The target is an N-acetyltransferase from a Thermoprotei archaeon: MFNNGIIMEYEVLHRPHLKKFLIRLAPGKYAYLGYDIKEGKLYIESTYTPPEFRGRGIARRLVLEAIKYAEENNLKIVSICSYAVRFFEKNPEYKRILAE

The starting nanobody, numbered sequentially rather than by an antibody scheme: QVQLQESGGGLVQAGGSLRLSCAASGNTSNISISGWYRQAPGKEREFVASINSGGNTNYADSVKGRFTISRDNAKNTVYLQMNSLKPEDTAVYYCAVEVEVNEDDLNDETYWGQGTQVTVSS

Predicted structure:
């Protein structure tokens, strides 16, 4: 039901110099989405969630943040990593941001 | 530099409760996330619970619903309330914090306490 009466949320940090969106999960534990930007396109190249934190919607949260960033910066997305490919297949309303 | 002092461990019967405390001192203003890990003999250290500076928490599946992490910002202290304890919870419990050193997260520093023994008898 409620965990201490608080719904859990994941704060995403954007580190452009590392080309990553990150979530701090625990001391020494991070999830991330790695990207590159070339020719007006944001390439989602990798996602990583530590095994003990999988199944919690973390990778979804990271992809959503990358989409927000792409929209704000007039970029189209190229989904390279397998998680991102499946995300857009399952969530067709976001396909409008994909590059052809 | 951050120093961590753990307390509250001990021997308890299965079904009982304990509260662990981790008091942080030194340069605590840049702590980005705090947490608890545990290590049973012959096993790898495993994640138990974490709380970030914004108050968001995470738990290992094995403790969810039984353990609660919390923080008292005025005392720079993190707590782990452990209820419905099981013999499988027997371990040395370590407090850990991560300090954000600069804009580059690759250089963040993790500090560890010395550990406190929790023993749950059946």
């Amino acid at each position: 039901m409620f965990n201490n009466g608080i719904i859990m949320e994941y704060e995403v940090l954007h580190r452009p110099h590392l080309k990553k969106f990150l979530i701090r999960l625990a001391p020494g534990k991070y999830a991330y989405l790695g990207y590159d930007i070339k020719e007006g396109k944001l390439y989602i190249e990798s996602t990583y969630t530590p095994p003990e934190f999988r199944g919690r919607g973390i990778a979804r949260r990271l992809v959503l943040e990358a989409i927000k960033y792409a929209e704000e910066n007039n970029l189209k997305i190229v989904s390279i990593c397998s998680y991102a490919v499946r995300f857009f297949e399952k969530n067709p309303e976001y396909k409008r941001i994909l590059a052809e | 530099q951050v120093q961590l002092q753990e307390s509250g461990g001990g021997l308890v019967q299965a079904g009982g409760s304990l509260r662990l405390s981790c008091a942080a001192s030194g340069n605590t203003s840049n702590i980005s996330i705090s947490g608890w890990y545990r290590q049973a003999p012959g096993k790898e250290r495993e994640f138990v619970a974490s709380i970030n500076s914004g108050g968001n928490t995470n738990y290992a599946d094995s403790v969810k619903g039984r353990f609660t992490i919390s923080r008292d910002n005025a005392k720079n202290t993190v707590y782990l309330q452990m209820n419905s304890l099981k013999p499988e919870d027997t371990a040395v419990y370590y407090c850990a914090v991560e300090v954000e050193v600069n804009e580059d997260d690759l250089n963040d520093e993790t500090y560890w306490g010395q550990g406190t023994q929790v023993t749950v008898s059946s």

All structures and binding changes here are computed by a model that evaluates predicted interfaces, not measured.

## N52T and T110V

Predicted binding is stronger with these two replacements. In CDR2, position 52 only trades a glancing contact with target E11 for one with R24. In CDR3, T110 grazes target P27 and G28, whereas V110 packs against P27. Swapping a hydroxyl for a methyl plausibly suits the nonpolar proline ring, though neither replacement is tested alone. Binder N58 loses a hydrogen bond to the target's L25 backbone. This design becomes the template, the running best on which further replacements are made.

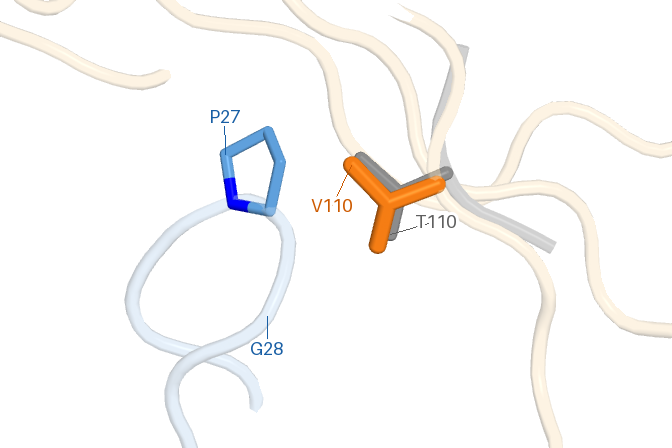
T110V beside target P27 and G28, with the old side chain gray, the new one orange and target residues blue. These views use one predicted model apiece and draw its polar contacts as dashes; the text goes by what most predictions agree on, which may be fewer bonds.

## I33W, N56Y and D104Y

This design scores far below the template. The model cannot place it confidently, so there are no new contacts to read. I33 in CDR1 normally lies against target R24 through P27, while N56 and D104 are peripheral. Tryptophan may be too large for that close fit, but either tyrosine could contribute.

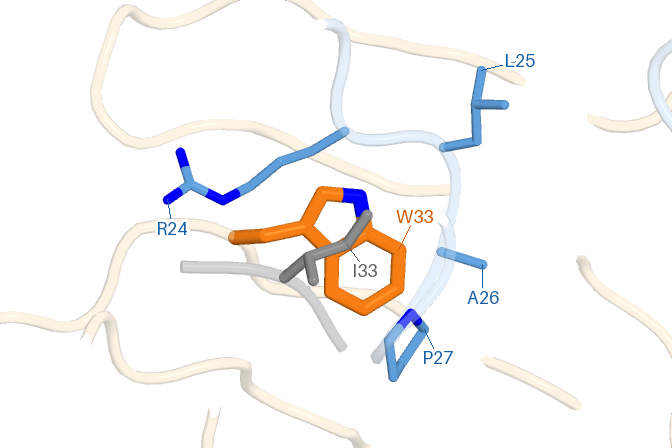
I33W with target R24, L25, A26 and P27.

## S32T, I33V and D105L

The prediction is essentially unchanged, and the template stays. T32 keeps serine's hydrogen bond and packing with target R24. The shorter V33 holds target A26 and P27 but no longer reaches R24 or L25. Position 105 in CDR3 goes from brushing target L18 to having no consistent partner.

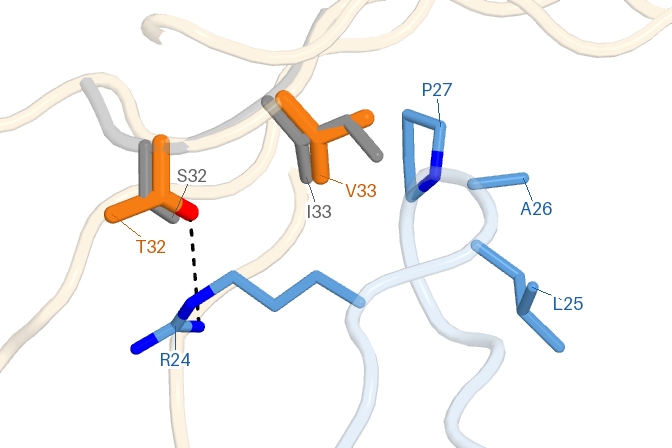
I33V and S32T with target R24 through P27.

## Y59L and D105L

This pair ranks about level with the template and is not kept. Position 59 in CDR2 hydrogen-bonds to target R56 through its backbone, which leucine does just as tyrosine did. L105 now settles against target L22 and Y30, and binder N56 bonds to the target's E9 backbone, without a net predicted benefit.

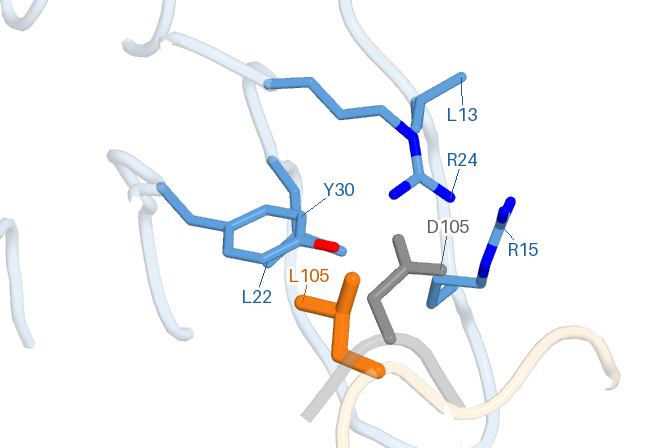
D105L with target L13, R15, L22, R24 and Y30.

## S32T, N56I and D108Q

The design comes out ahead in the prediction and becomes the template. T32 again preserves the contacts with target R24. I56 in CDR2 packs against target E9 and E11, which asparagine only skimmed, perhaps using the nonpolar stems of those glutamates. Q108 in CDR3 gives up aspartate's salt bridge to target R24 and hydrogen bond to Y30, and binder E98 loses its R24 bridge too. Those bridges appear dispensable here, though the gain cannot be assigned to one replacement.

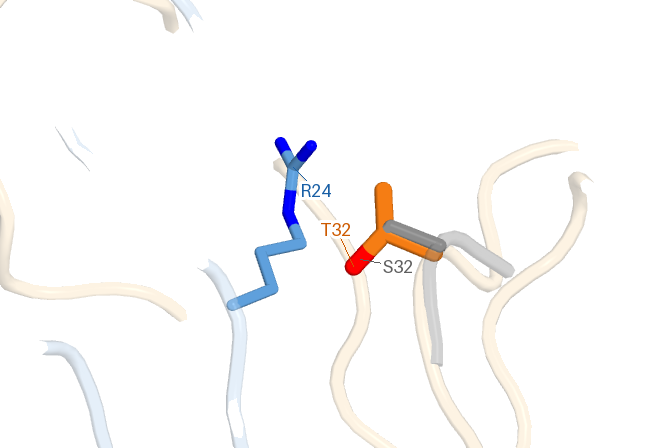
S32T beside target R24.

## N102S and D105L

The model sees little difference, so neither replacement is adopted. Position 102 in CDR3 has no lasting target contact as either residue. L105 again reaches target L22 and Y30, and again that extra hydrophobic packing brings no clear predicted gain.

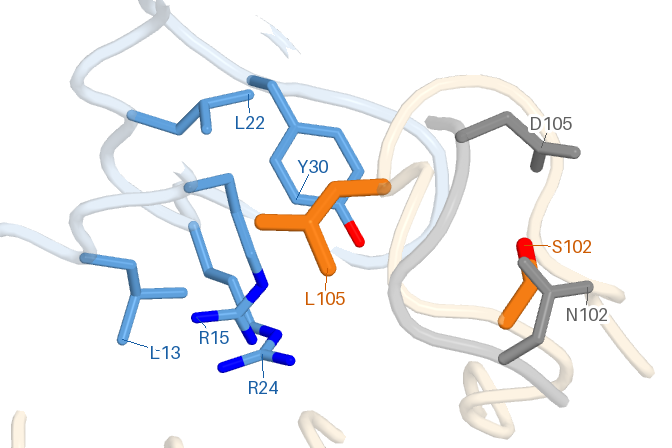
D105L and N102S with target L13, R15, L22, R24 and Y30, the old binder overlaid on the new pose.

## G35I, Y59F and D104T

By the model, this design is far less likely to bind, and no reliable pose emerges. G35 in CDR1 sits at the edge of target P27, where a branched side chain might crowd the interface. Y59F retains the backbone that bonds to target R56, while D104T alters a residue resting on target H17. Crowding at 35 is plausible but unproven.

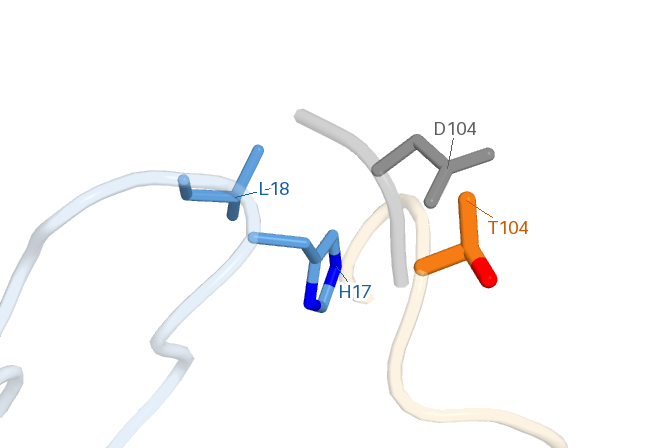
D104T with target H17 and L18.

## I33Q, Y59R and E103H

Predicted binding is weaker than the template's. Q33 adds a hydrogen bond to the target's A26 backbone but loses isoleucine's packing on L25, suggesting that a polar group is a poor trade here. R59 keeps its backbone bond, although it puts a positive charge near target R56. H103 in CDR3 exchanges packing on target R15 for a backbone bond to H17. Binder T32 loses its hydrogen bond to target R24, and binder N58 switches its bond from target R56 to the L25 backbone.

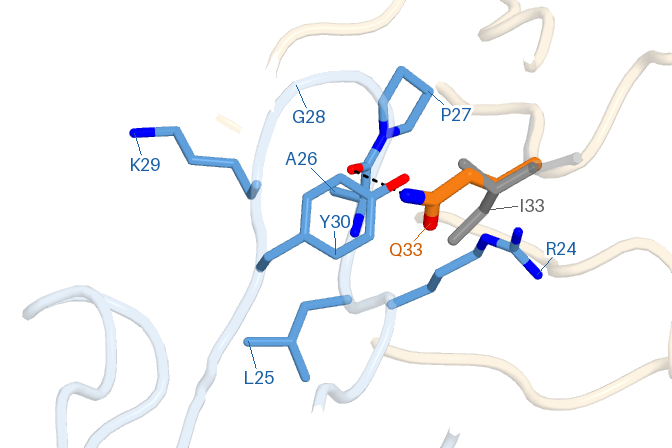
I33Q with target R24 through Y30.

## G35A, N58K, V97W and E98R

This combination ranks far lower, with no dependable pose. In the template, N58 hydrogen-bonds to target R56 and packs on F53, while E98 engages target P27, G28 and Y30. K58 and R98 would bring positive charges toward target R56 and R24, so repulsion is a reasonable guess. A35 and W97 also add bulk beside target P27.

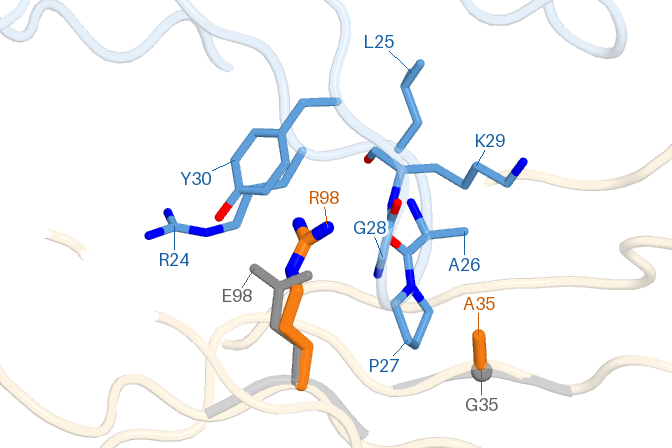
E98R and G35A with target R24 through Y30, the variant overlaid on the earlier design's pose.

## S34L, A96V, L106Y and Q108R

The design falls behind in the prediction. L34 in CDR1 still only grazes target P27, and V96 in CDR3 packs on it as alanine did. Y106 leaves leucine's partners, target K20 and L22, for L18. R108 gains packing on target Y30 but adds positive charge near R24. Binder T32 loses its bond to R24 and binder V110 its contact with P27, which may outweigh the new packing.

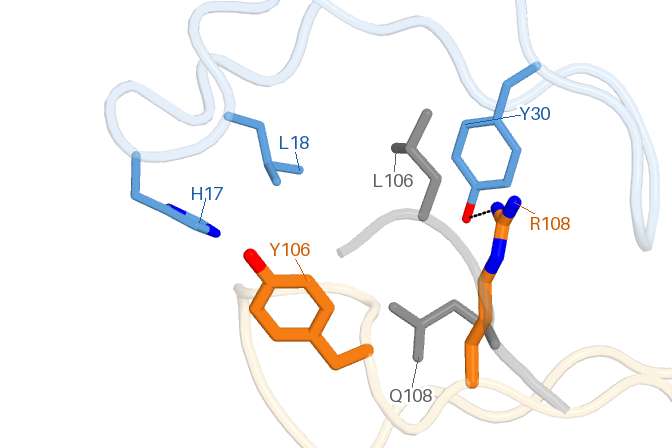
L106Y and Q108R with target H17, L18 and Y30, the old binder overlaid on the new pose.

## S34R, A96T, V97D and L106F

These four together score below the template. The contacts do not readily explain why: F106 spreads across target L18, L22, R24 and Y30, and binder E98 and E103 gain salt bridges to target R24 and R15, although binder N58 loses its bond to target R56. R34, T96 and D97 keep the old contacts with target P27, but making its surroundings more polar may carry a cost.

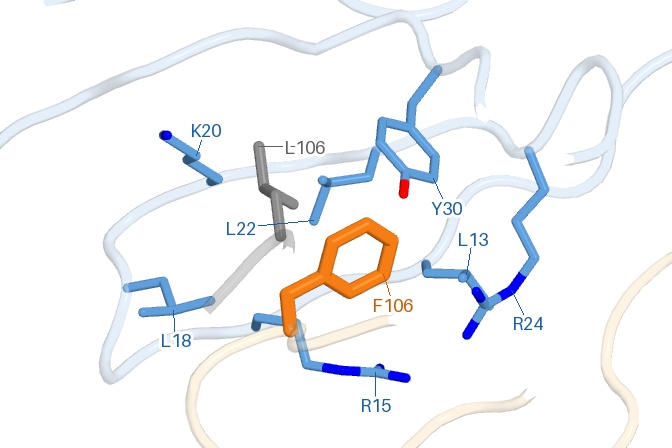
L106F with target L13, R15, L18, K20, L22, R24 and Y30.

## E98A, D104E, D105L and N107I

The model rates this design less likely to bind. A98 still touches target P27, but glutamate's hydrogen bonds to the target's G28 backbone and Y30 are gone, as is binder T32's bond to target R24. Binder Q108 picks up contacts with G28 and Y30, apparently without compensating. E104 stays on target H17, L105 remains marginal and I107 finds no partner, making the lost carboxylate at 98 the leading suspect.

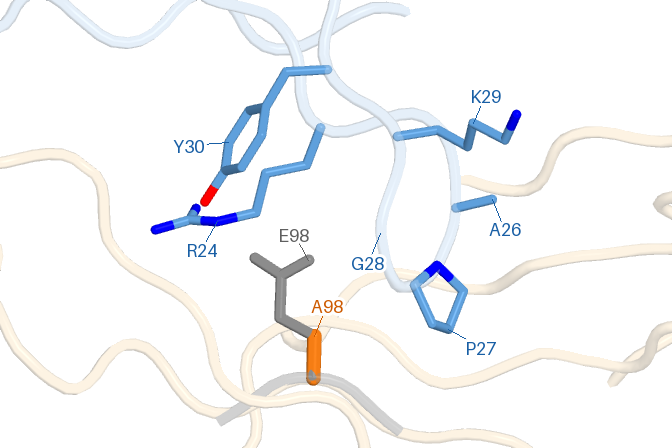
E98A with target R24 and A26 through Y30.

## E98D, D105L and L106F

The result is roughly a tie in the prediction, leaving the template in place. D98 no longer reaches target Y30, but unlike alanine it keeps the bond to the G28 backbone. L105 occupies target L22 and Y30 while F106 only brushes Y30, so the two may compete for one patch. Binder N58 and V110 lose their respective contacts with target R56 and P27.

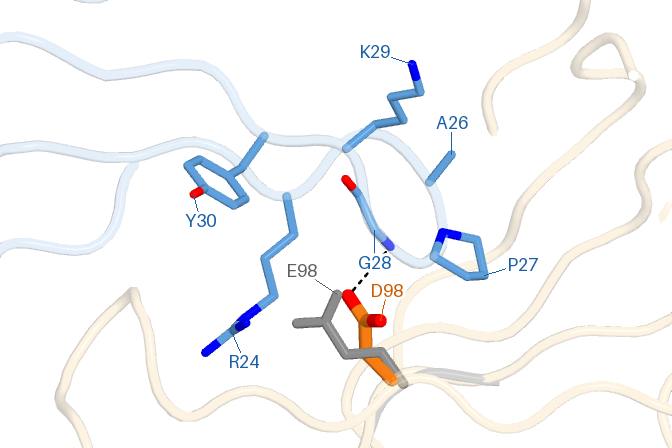
E98D with target R24 and A26 through Y30.

## I56R and Q108F

This pair ranks lower than the template. The binder's new R56 lies along target M8, E9 and Y10 and bonds to the E9 backbone, but leaves E11 and forms no salt bridge. F108 packs on target Y30, and binder E98 regains its bridge to target R24. These mostly favorable-looking changes do not account for the decline.

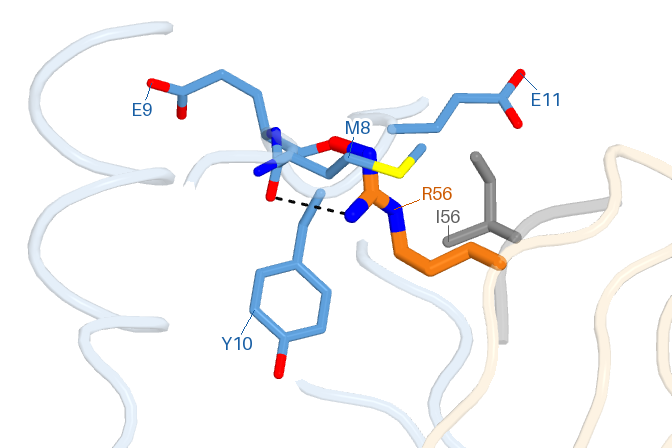
I56R with target M8, E9, Y10 and E11.

## E98D, V101I, E103V and L106F

Predicted binding is stronger, and all four replacements enter the template. D98 keeps its hold on target P27 and G28. I101 makes no stable contact, and V103 replaces glutamate's packing on target R15 with a backbone hydrogen bond to it. F106 covers target L22, R24 and Y30, and binder Q108 bonds to R24, while binder V110 slips off P27.

E98D and L106F gave only a tie alongside D105L. Keeping D105 may leave room for the phenylalanine, though V101I and E103V could also matter.

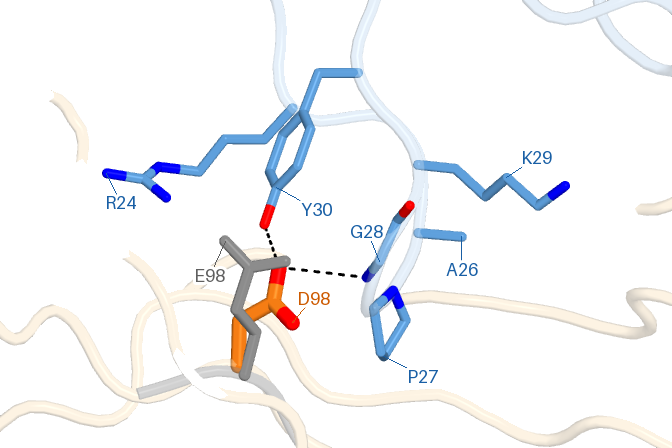
E98D with target R24 and A26 through Y30.

## T32W, S50Q and N58G

The design comes out far behind in the prediction and docks differently. W32 abandons target R24 for L13, R15, L22 and Y30, much of it the surface F106 uses in the template. Q50 in CDR2 bonds to target R24, losing serine's bond to the L25 backbone and its packing on A26. G58 has no side chain to rest on target F53. Disturbing all three anchors together probably explains the shift.

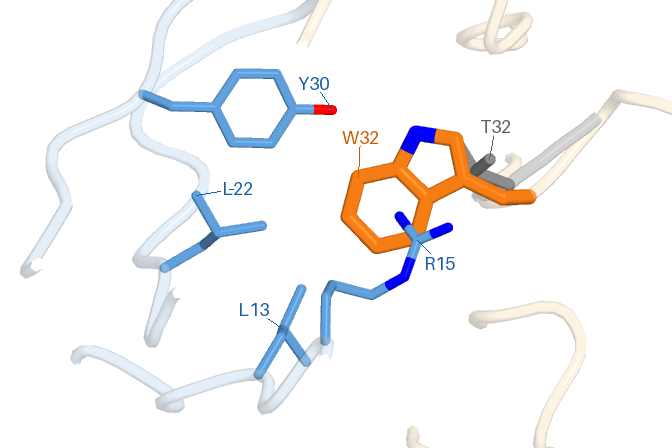
T32W with target L13, R15, L22 and Y30, the old binder overlaid on the new pose.

## What the predictions favor

The best design carries S32T, N52T, N56I, E98D, V101I, E103V, L106F, D108Q and T110V. It ranks far above the starting nanobody, with a confidently predicted interface.

Its sequence is: QVQLQESGGGLVQAGGSLRLSCAASGNTSNITISGWYRQAPGKEREFVASITSGGITNYADSVKGRFTISRDNAKNTVYLQMNSLKPEDTAVYYCAVDVEINVDDFNQEVYWGQGTQVTVSS

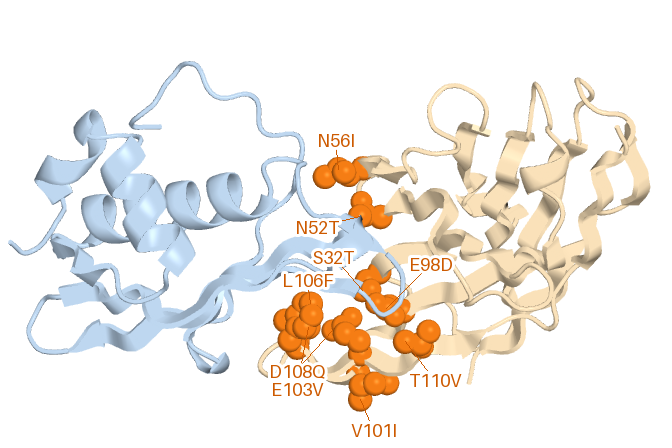
The final complex, with the target pale blue, the binder pale orange and side chains that differ from the start as orange spheres.

The modelled interface centers on target R24 through G28. The predictions favor a small hydroxyl side chain at binder 32 for R24, a branched aliphatic one at 33, serine at 50 for the L25 backbone, and a carboxylate at 98 for the G28 backbone. Binder A96 and framework Y37 pack on P27.

On one flank, binder F106 supplies a ring for target L22, R24 and Y30, Q108 bonds to R24, and E100 pairs with R15 and R24. On the other, binder F47 and N58 meet target F53, I56 rests on E11, and D61 and the backbone of 59 hold target R56. E100 and the framework contacts were never varied, so their importance is inferred from the structure.

The predictions discourage tryptophan at 32 or 33, added bulk at 35, extra polarity around target P27, and positive charges facing the target's arginines, though each was tested alongside other replacements. They favor preserving the close central fit, since extra packing or salt bridges often bring no predicted gain.